Target, the C-terminal domain of a wheat (Triticum aestivum) glutathione S-transferase: DIKTKGLDLQIANIVCSSIQPLQGYGVIGLHEGRLSPDESLEVVQRYIDKGFRAIEKLLDGCDSKYCVGDEVHLGDVCLAPQIHAAINRFQIDMTKYPILSRLHDAYMKIPAFQAALPQNQPDAPS

Starting design, a 90-residue minibinder: MSDYVERIIDNLVKKLKEVNPDKSDDELRELITKIFSRPAKYPDESSKLIKELIYDLRSELFWIIVLFKPIKGDDEAMKEGLMQMLQMFQ

The two are predicted to dock like this:
Amino acid sequence: DIKTKGLDLQIANIVCSSIQPLQGYGVIGLHEGRLSPDESLEVVQRYIDKGFRAIEKLLDGCDSKYCVGDEVHLGDVCLAPQIHAAINRFQIDMTKYPILSRLHDAYMKIPAFQAALPQNQPDAPS
Amino acid sequence: MSDYVERIIDNLVKKLKEVNPDKSDDELRELITKIFSRPAKYPDESSKLIKELIYDLRSELFWIIVLFKPIKGDDEAMKEGLMQMLQMFQ
């Protein structure tokens, strides 16, 4: 329905417009010498935290299997790689985000999501 | 732009074309290329930090595009959503 579709798009927007681009600014700042590695990590962590907290609020009270229901939608497709990067690249403590932590666990049970992991893609370097 | 980045773009465009065959190759390539322009503009692409940024971006884009087909292969609204979402990466 329209309300569910609106929420789905809001989640996708937060990931693609608010979290992912701002991660790059932290890394660029490090490369330009303005930030140390620890400062760059902290910047990226703060942007991820802000976005994840916004998503947690949007999903407050949600007990569905996935972000907007019991079927995977665009929001889930965007969330899965962002959560994976948060955990594996940016040292985010997911216990702070109980809904997203639950979603991550659900995503990792889906064979298609496992097959999409970065290390399983054809140009994976190591 | 290095050969490494060009190969990533080529592979992403190929995957994106499989999901959205009605869009022209030029449109799809322009979209993906713009996403990678920011890292390629700044420093020596052989830098470890820039390579990690490129790999991150490559990984997230592959995940999004690869997952789209098994979930919503023929939904036109979802195809447009995917294109709009990729525009937001720019």
């Amino acid at each position: 329905d329209i309300k569910t579709k609106g929420l789905d798009l809001q989640i996708a927007n937060i990931v693609c417009s608010s979290i992912q681009p701002l991660q790059g600014y932290g890394v660029i700042g490090l490369h330009e010498g303005r930030l140390s590695p620890d400062e760059s990590l902290e910047v990226v962590q703060r942007y991820i935290d802000k976005g994840f907290r916004a998503i947690e609020k949007l999903l407050d009270g949600c007990d569905s299997k996935y972000c907007v229901g019991d079927e995977v939608h665009l929001g889930d497709v965007c969330l899965a790689p962002q959560i994976h990067a948060a955990i594996n690249r940016f040292q985010i403590d997911m216990t702070k985000y109980p809904i997203l932590s639950r979603l991550h666990d659900a995503y990792m049970k889906i064979p298609a999501f496992q097959a999409a992991l970065p290390q399983n893609q054809p140009d994976a370097p190591s | 732009m290095s050969d490494y980045v060009e190969r990533i773009i080529d592979n992403l465009v190929k995957k994106l074309k499989e999901v959205n065959p009605d869009k022209s190759d030029d449109e799809l390539r322009e979209l993906i290329t713009k996403i990678f322009s920011r890292p390629a503009k700044y420093p020596d692409e052989s830098s470890k930090l820039i390579k990690e940024l490129i790999y991150d971006l490559r990984s997230e884009l592959f995940w999004i595009i690869v997952l789209f087909k098994p979930i919503k292969g023929d939904d036109e609204a979802m195809k447009e959503g995917l294109m709009q979402m990729l525009q937001m990466f720019q």

The site is mostly helical. Binder helix 3 lies across a largely nonpolar patch that includes target V77, P81, F113, A116 and P118. Helix 4 meets target C16 and L74, and helix 2 reaches target Y25 and I28. Every structure and effect described here comes from computational prediction, not measurement.

Each variant is made from, and compared with, the incumbent, the best design so far. Residues belong to the binder unless marked as the target's.

In which direction does L67→M push predicted binding?

Result: Downward. In helix 3, L67 nestles against target V77, A112, F113 and A116, whereas the methionine variant cannot be placed reliably. This patch probably prefers compact, branched leucine to a longer, more flexible chain. The starting design remains the incumbent.

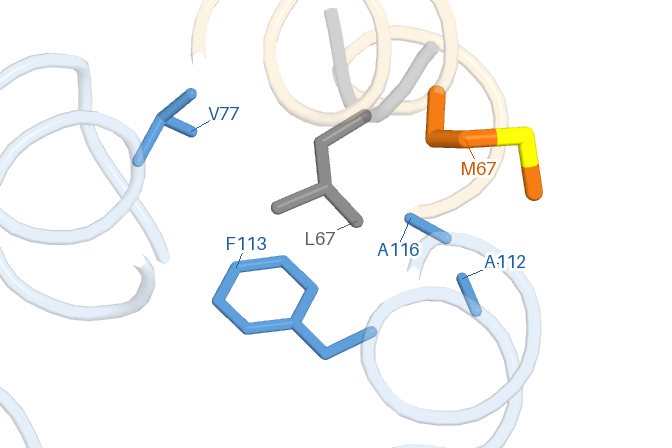
L67→M beside target V77, A112, F113 and A116, with the old side chain gray, the new one orange and target residues blue. These views use one predicted model apiece and draw its polar contacts as dashes; the discussion ignores those that don't recur across predictions.

Is W63→M with P70→E predicted to be a gain-of-affinity pair?

Result: Yes, modelled affinity improves greatly. In helix 3, M63 keeps tryptophan's contacts with target P81, H84, L117 and P118, trading target A80, M108 and A116 for F113. E70 rests against target A112, which proline only grazed. Elsewhere, N11 gains target P122, L67 target P81, and I71 target A112.

Methionine may fit the hollow more easily, and removing proline may relax the helix, but neither change can be credited alone. Both are carried forward.

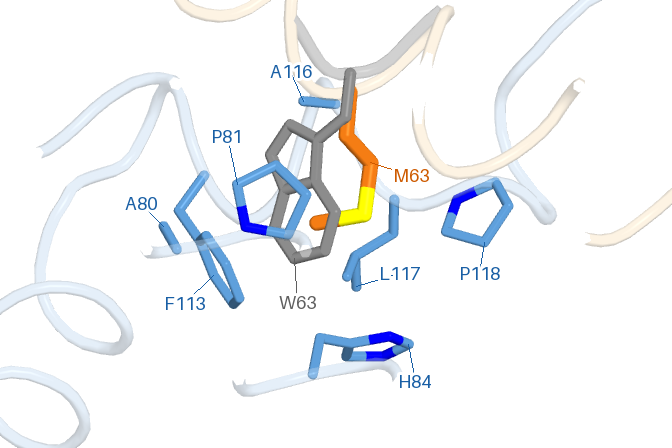
W63→M among target A80, P81, H84, F113, A116, L117 and P118.

What is the expected binding outcome of L67→Y relative to the incumbent?

Result: Likely much impaired. L67 now sits among target P81, A112, F113 and A116, and tyrosine leaves no dependable arrangement of the complex. Its ring and hydroxyl may be too much for this nonpolar space. Together with the methionine variant, this suggests that leucine's shape matters, and L67 stays.

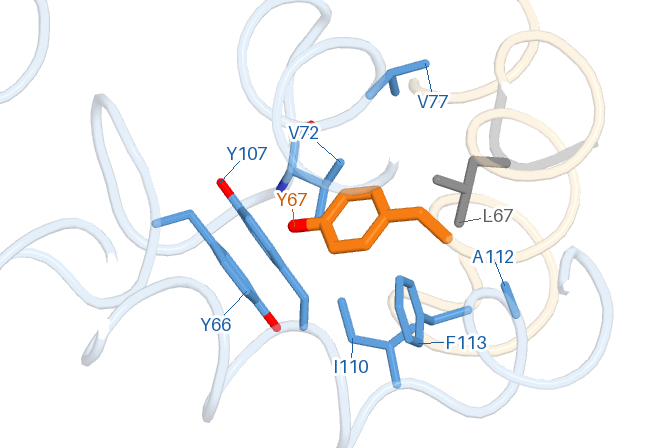
L67→Y, overlaid on the incumbent's pose, near target V72, V77, I110, A112 and F113.

Is modelled complex formation favoured or disfavoured by F89→N?

Result: Strongly disfavoured. F89, in the loop after helix 4, lies against target C16 and Q20, while asparagine finds no lasting partner. M88 also loses target C16, and L53 loses target G24. A small amide probably cannot replace the ring's broad packing surface, so the change is dropped.

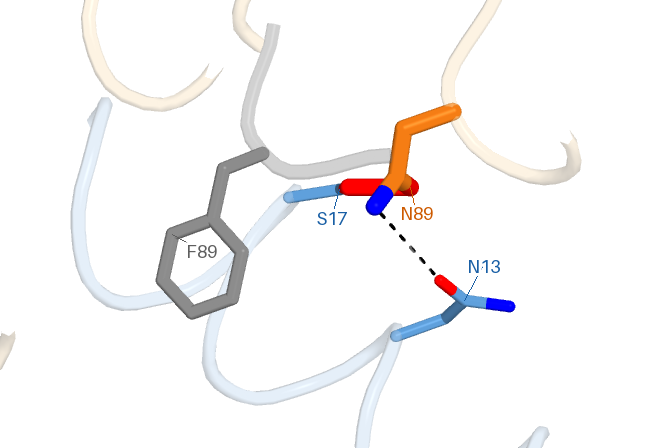
F89→N near target N13 and S17, with the incumbent overlaid on the variant's pose.

In which direction is K72→T expected to push binding?

Result: Sharply downward. K72 in helix 3 hydrogen-bonds to the backbone of target V72; with threonine, the binder's placement becomes uncertain. Threonine may be too short to make that bond, and its branching is less suited to a helix. K72 is retained.

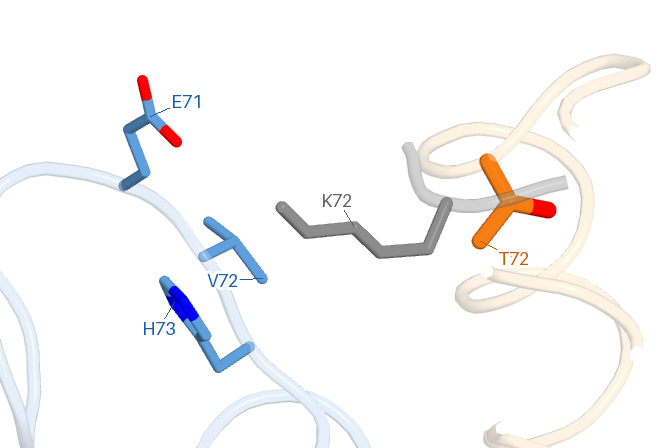
K72→T beside target E71, V72 and H73.

Is M85→Y a predicted gain-of-affinity change?

Result: No, it greatly reduces computed affinity. M85 in helix 4 touches target A12, C16, L74 and C78, of which tyrosine keeps only C16. N11 and F62 also lose target P122, and L53 loses target G24. These distant losses suggest that the bulky ring shifts the whole binder. The incumbent stands.

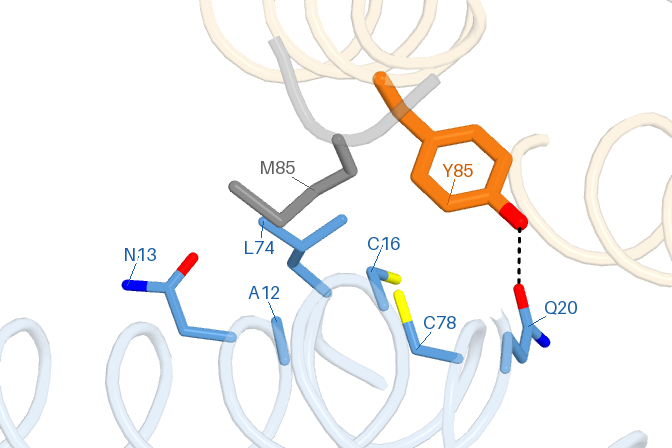
M85→Y among target A12, N13, C16, Q20, L74 and C78.

How is F89→E expected to bind relative to the incumbent?

Result: Likely far more weakly. Glutamate removes the ring that covers target C16 and Q20, and no trustworthy pose emerges. As with asparagine, lost nonpolar packing is a plausible cause, perhaps compounded by the cost of partly burying a charge. F89 stays.

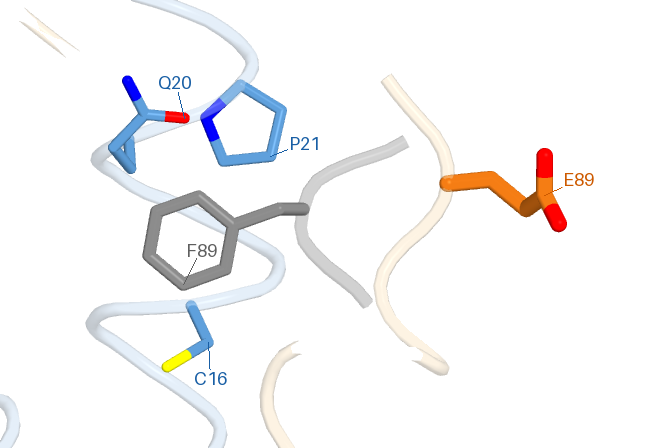
F89→E, overlaid on the incumbent's pose, near target C16, Q20 and P21.

Do I8→R and S59→F together favour or disfavour the predicted complex?

Result: They strongly disfavour it. I8 in helix 1 only brushes target D123, while S59 in helix 3 sits against target P118. The variant has no reliable docking position. Phenylalanine may crowd a spot where serine fits, although arginine could also disturb helix 1. Neither change is kept.

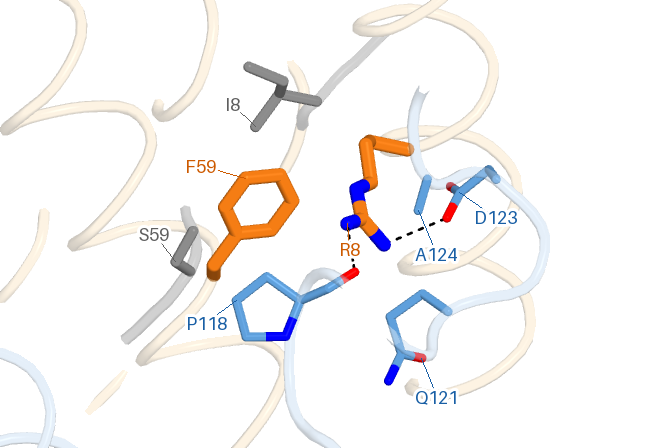
S59→F and I8→R with target P118, Q121, D123 and A124.

Which way do Y42→L and M88→K together push computed binding?

Result: Steeply downward. Y42 in helix 2 leans on target H31 and hydrogen-bonds to target E32, while M88 in helix 4 meets target N13 and C16. The variant cannot be confidently positioned. Leucine cannot make that hydrogen bond, and lysine brings charge to a packing position, so either could be responsible. Both are discarded.

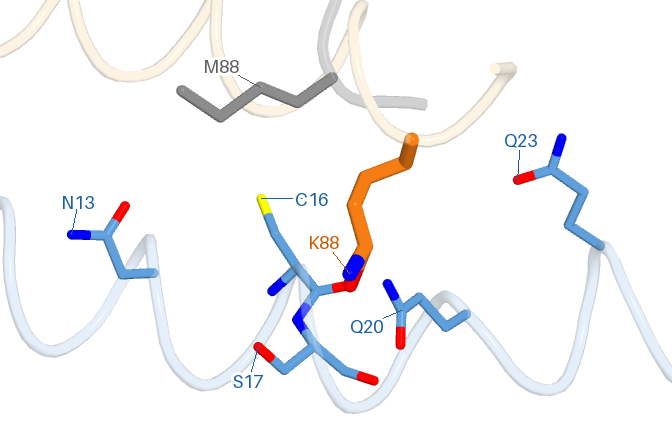
M88→K near target N13, C16, S17, Q20 and Q23.

Does Y42→E with E60→Q bring a predicted gain in affinity?

Result: No, modelled affinity is about unchanged. E42 gives up tyrosine's contacts with target H31 and E32. In helix 3, position 60 exchanges packing on target Q20 for a hydrogen bond to target Q82. E70 gains target V72 and I110, and I71 gains target H73, but L67 and I71 lose target A112, and L53 loses target G24. Gains and losses may cancel, and the incumbent stays.

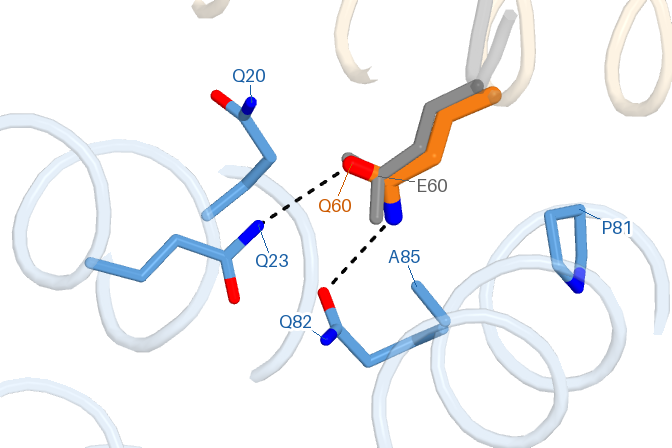
E60→Q among target Q20, Q23, P81, Q82 and A85.

What binding outcome is expected from P43→F, compared with the incumbent?

Result: Likely improved. Neither proline nor phenylalanine at this loop position makes lasting contact with the target, so the contacts do not explain the gain. An indirect effect on the loop after helix 2 is possible. F43 is carried forward.

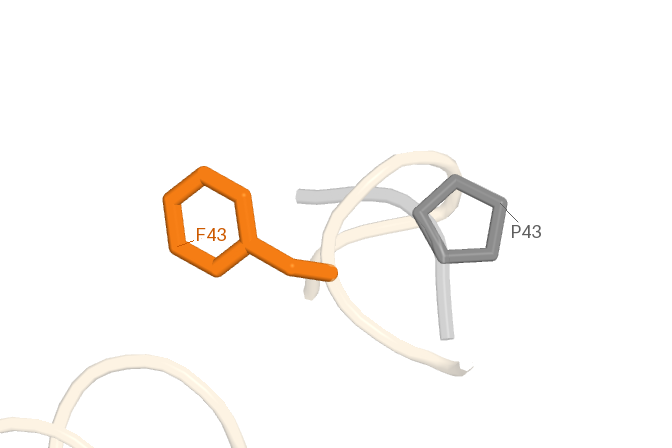
P43→F, with no target residue close enough to be drawn.

Is predicted complex formation favoured or disfavoured by L82→T?

Result: Disfavoured. L82 in helix 4 lightly touches target L74, and threonine makes no consistent contact. R58 loses its hydrogen bond to the backbone of target P118, and M85 loses target C16. New contacts, from F68 to target V77 and from M88 to target A12 and S17, apparently do not compensate. Leucine may help seat helix 4, and it stays.

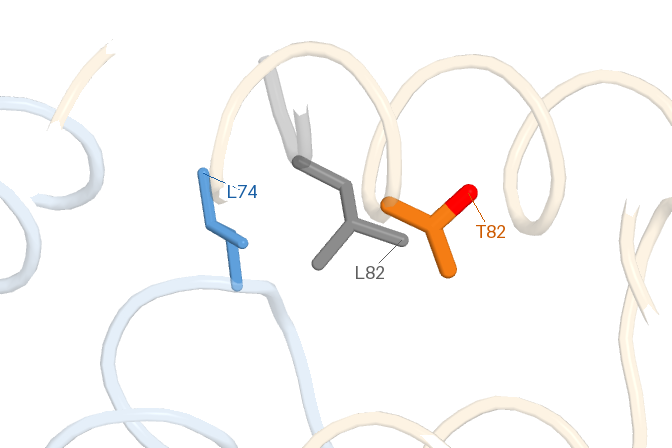
L82→T beside target L74.

In which direction does E70→L move modelled binding?

Result: Far downward. In the incumbent, E70 lies against target V72, I110 and A112, yet leucine yields no dependable pose despite these nonpolar neighbours. The contacts alone do not explain this. Glutamate may pack with its stem while keeping its charge in water. E70 is retained.

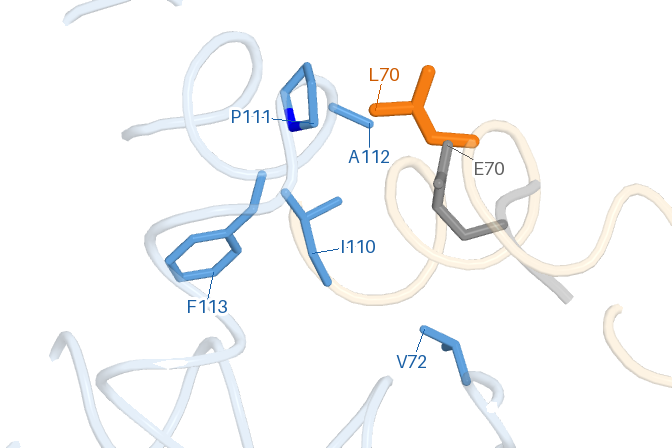
E70→L, overlaid on the incumbent's pose, near target V72, I110, P111, A112 and F113.

Is M88→P with F89→L expected to be a gain-of-affinity pair?

Result: No, predicted affinity falls sharply. M88 contacts target N13, C16 and S17, and F89 contacts target C16 and Q20; with both replaced, the binding geometry is unresolved. Proline probably disrupts the end of helix 4 and leucine offers less surface, but their shares cannot be separated. Neither is kept.

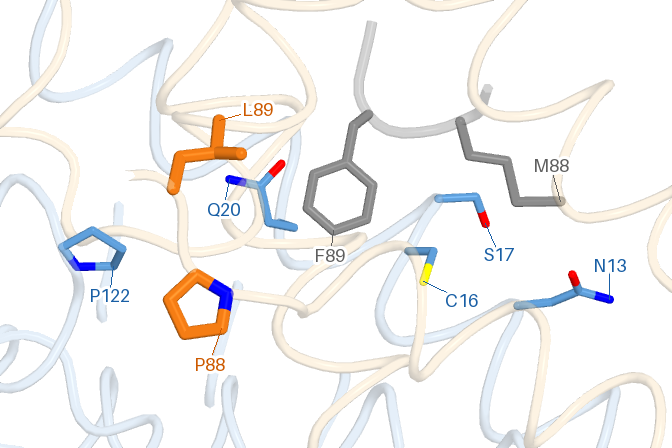
M88→P and F89→L, overlaid on the incumbent's pose, near target N13, C16, S17, Q20 and P122.

Relative to the incumbent, what binding is expected from L57→A with F89→L?

Result: Likely impaired. Alanine loses the marginal contact that L57 in helix 3 makes with target Q20. L89 keeps target C16 but also loses target Q20. Reduced coverage of that glutamine may explain the decline, though neither change is tested alone. The incumbent stands.

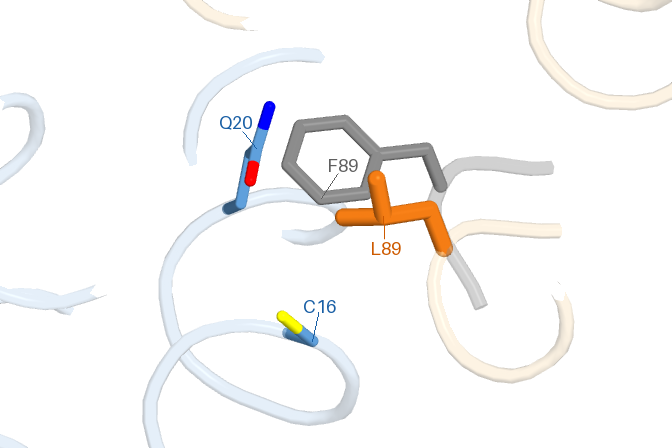
F89→L beside target C16 and Q20.

Does M85→S favour or disfavour computed complex formation?

Result: It favours it. Methionine presses on target A12, C16 and C78, whereas serine only skims these and target L74. K72 gains packing with target V72 and L82 with target L74, while M63 loses target A116 and I64 loses target V77. A small residue may let neighbouring positions settle against the target, which also fits the poor outcome with tyrosine. S85 is carried forward.

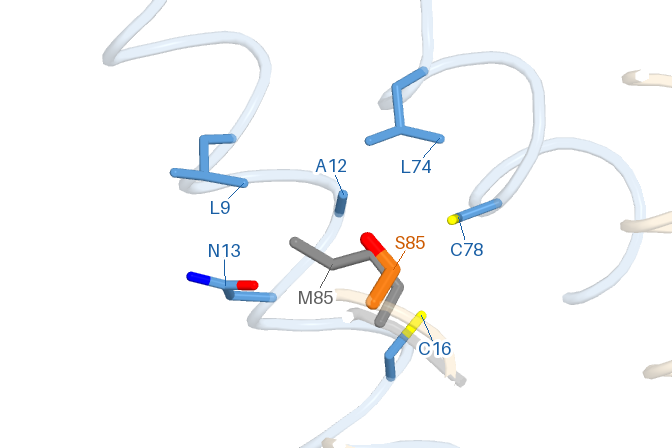
M85→S among target L9, A12, N13, C16, L74 and C78.

In which direction does V66→H push predicted binding?

Result: Nowhere; it stays roughly put. Either side chain in helix 3 contacts target A116. R58 trades hydrogen bonds to the backbone of target P118 and Q121 for another bond to Q121. The S59 backbone also bonds to target Q121, and E60 forms a salt bridge with target R89, while N11 loses target P122. The exchanges appear to balance, and V66 stays.

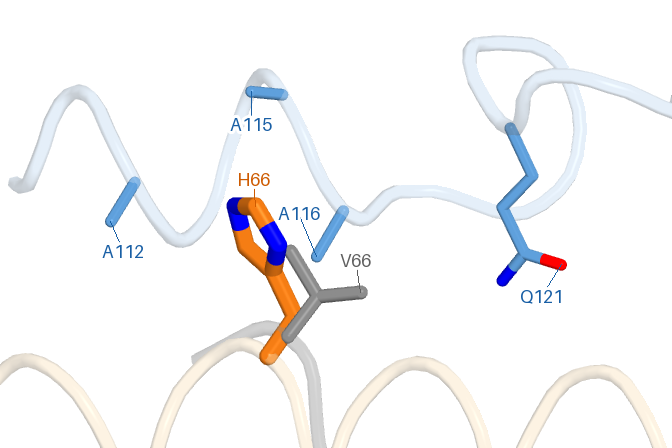
V66→H near target A112, A115, A116 and Q121.

Is I71→L predicted to be a gain-of-affinity change?

Result: No, expected affinity drops greatly. I71 in helix 3 fits against target V72 and A112, and the leucine variant has no convincing placement. Since the two side chains are equal in size and similarly nonpolar, the position of the branch probably matters. I71 is retained.

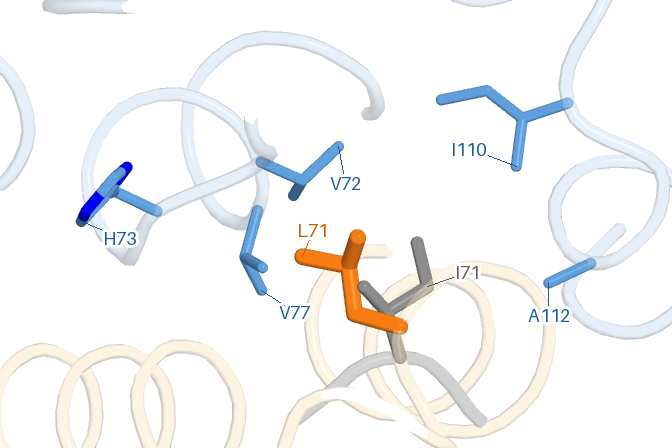
I71→L, overlaid on the incumbent's pose, near target V72, H73, V77, I110 and A112.

The best design overall carries P43→F, W63→M, P70→E and M85→S. It is predicted to bind far better than the start, with a confidently modelled interface.

Its sequence: MSDYVERIIDNLVKKLKEVNPDKSDDELRELITKIFSRPAKYFDESSKLIKELIYDLRSELFMIIVLFKEIKGDDEAMKEGLMQSLQMFQ

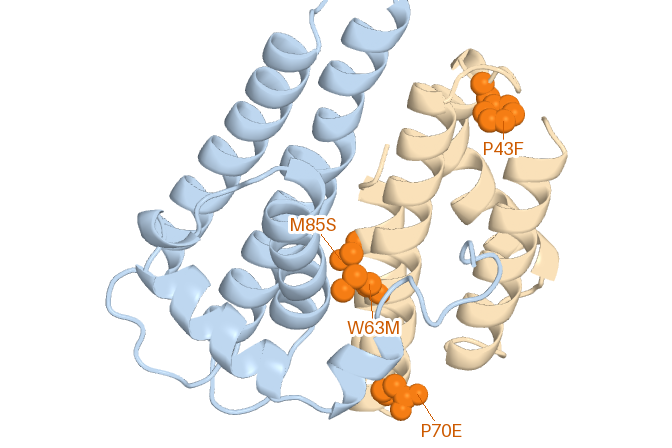
The final complex, with the target pale blue, the binder pale orange and side chains that differ from the start as orange spheres.

Against this target, the predictions favour a closely fitted nonpolar face on helix 3: methionine at 63 against target P81, H84 and P118, leucine at 67 against target A112, F113 and A116, and isoleucine at 71 against target V72 and A112. They favour glutamate at 70, the change with which M63 shares its evidence, and lysine at 72, which reaches target E71 and the backbone of target V72. Further polar links come from D56 to target R89 and from R58 to the backbone around target Q121, though neither position is varied.

Around helix 4, the predictions favour leucine at 82, a small residue such as serine at 85, and phenylalanine at 89 over target C16 and Q20. Phenylalanine at 43 helps without steady target contact, while H66 and the E42 and Q60 pair are tolerated.

The predictions argue against reshaping 67 or 71, even conservatively, and against leucine at 70, threonine at 72 or 82, a bulky ring at 85 and polar residues at 89. Phenylalanine at 59 and lysine or proline at 88 are also suspect, though each appears only alongside another change.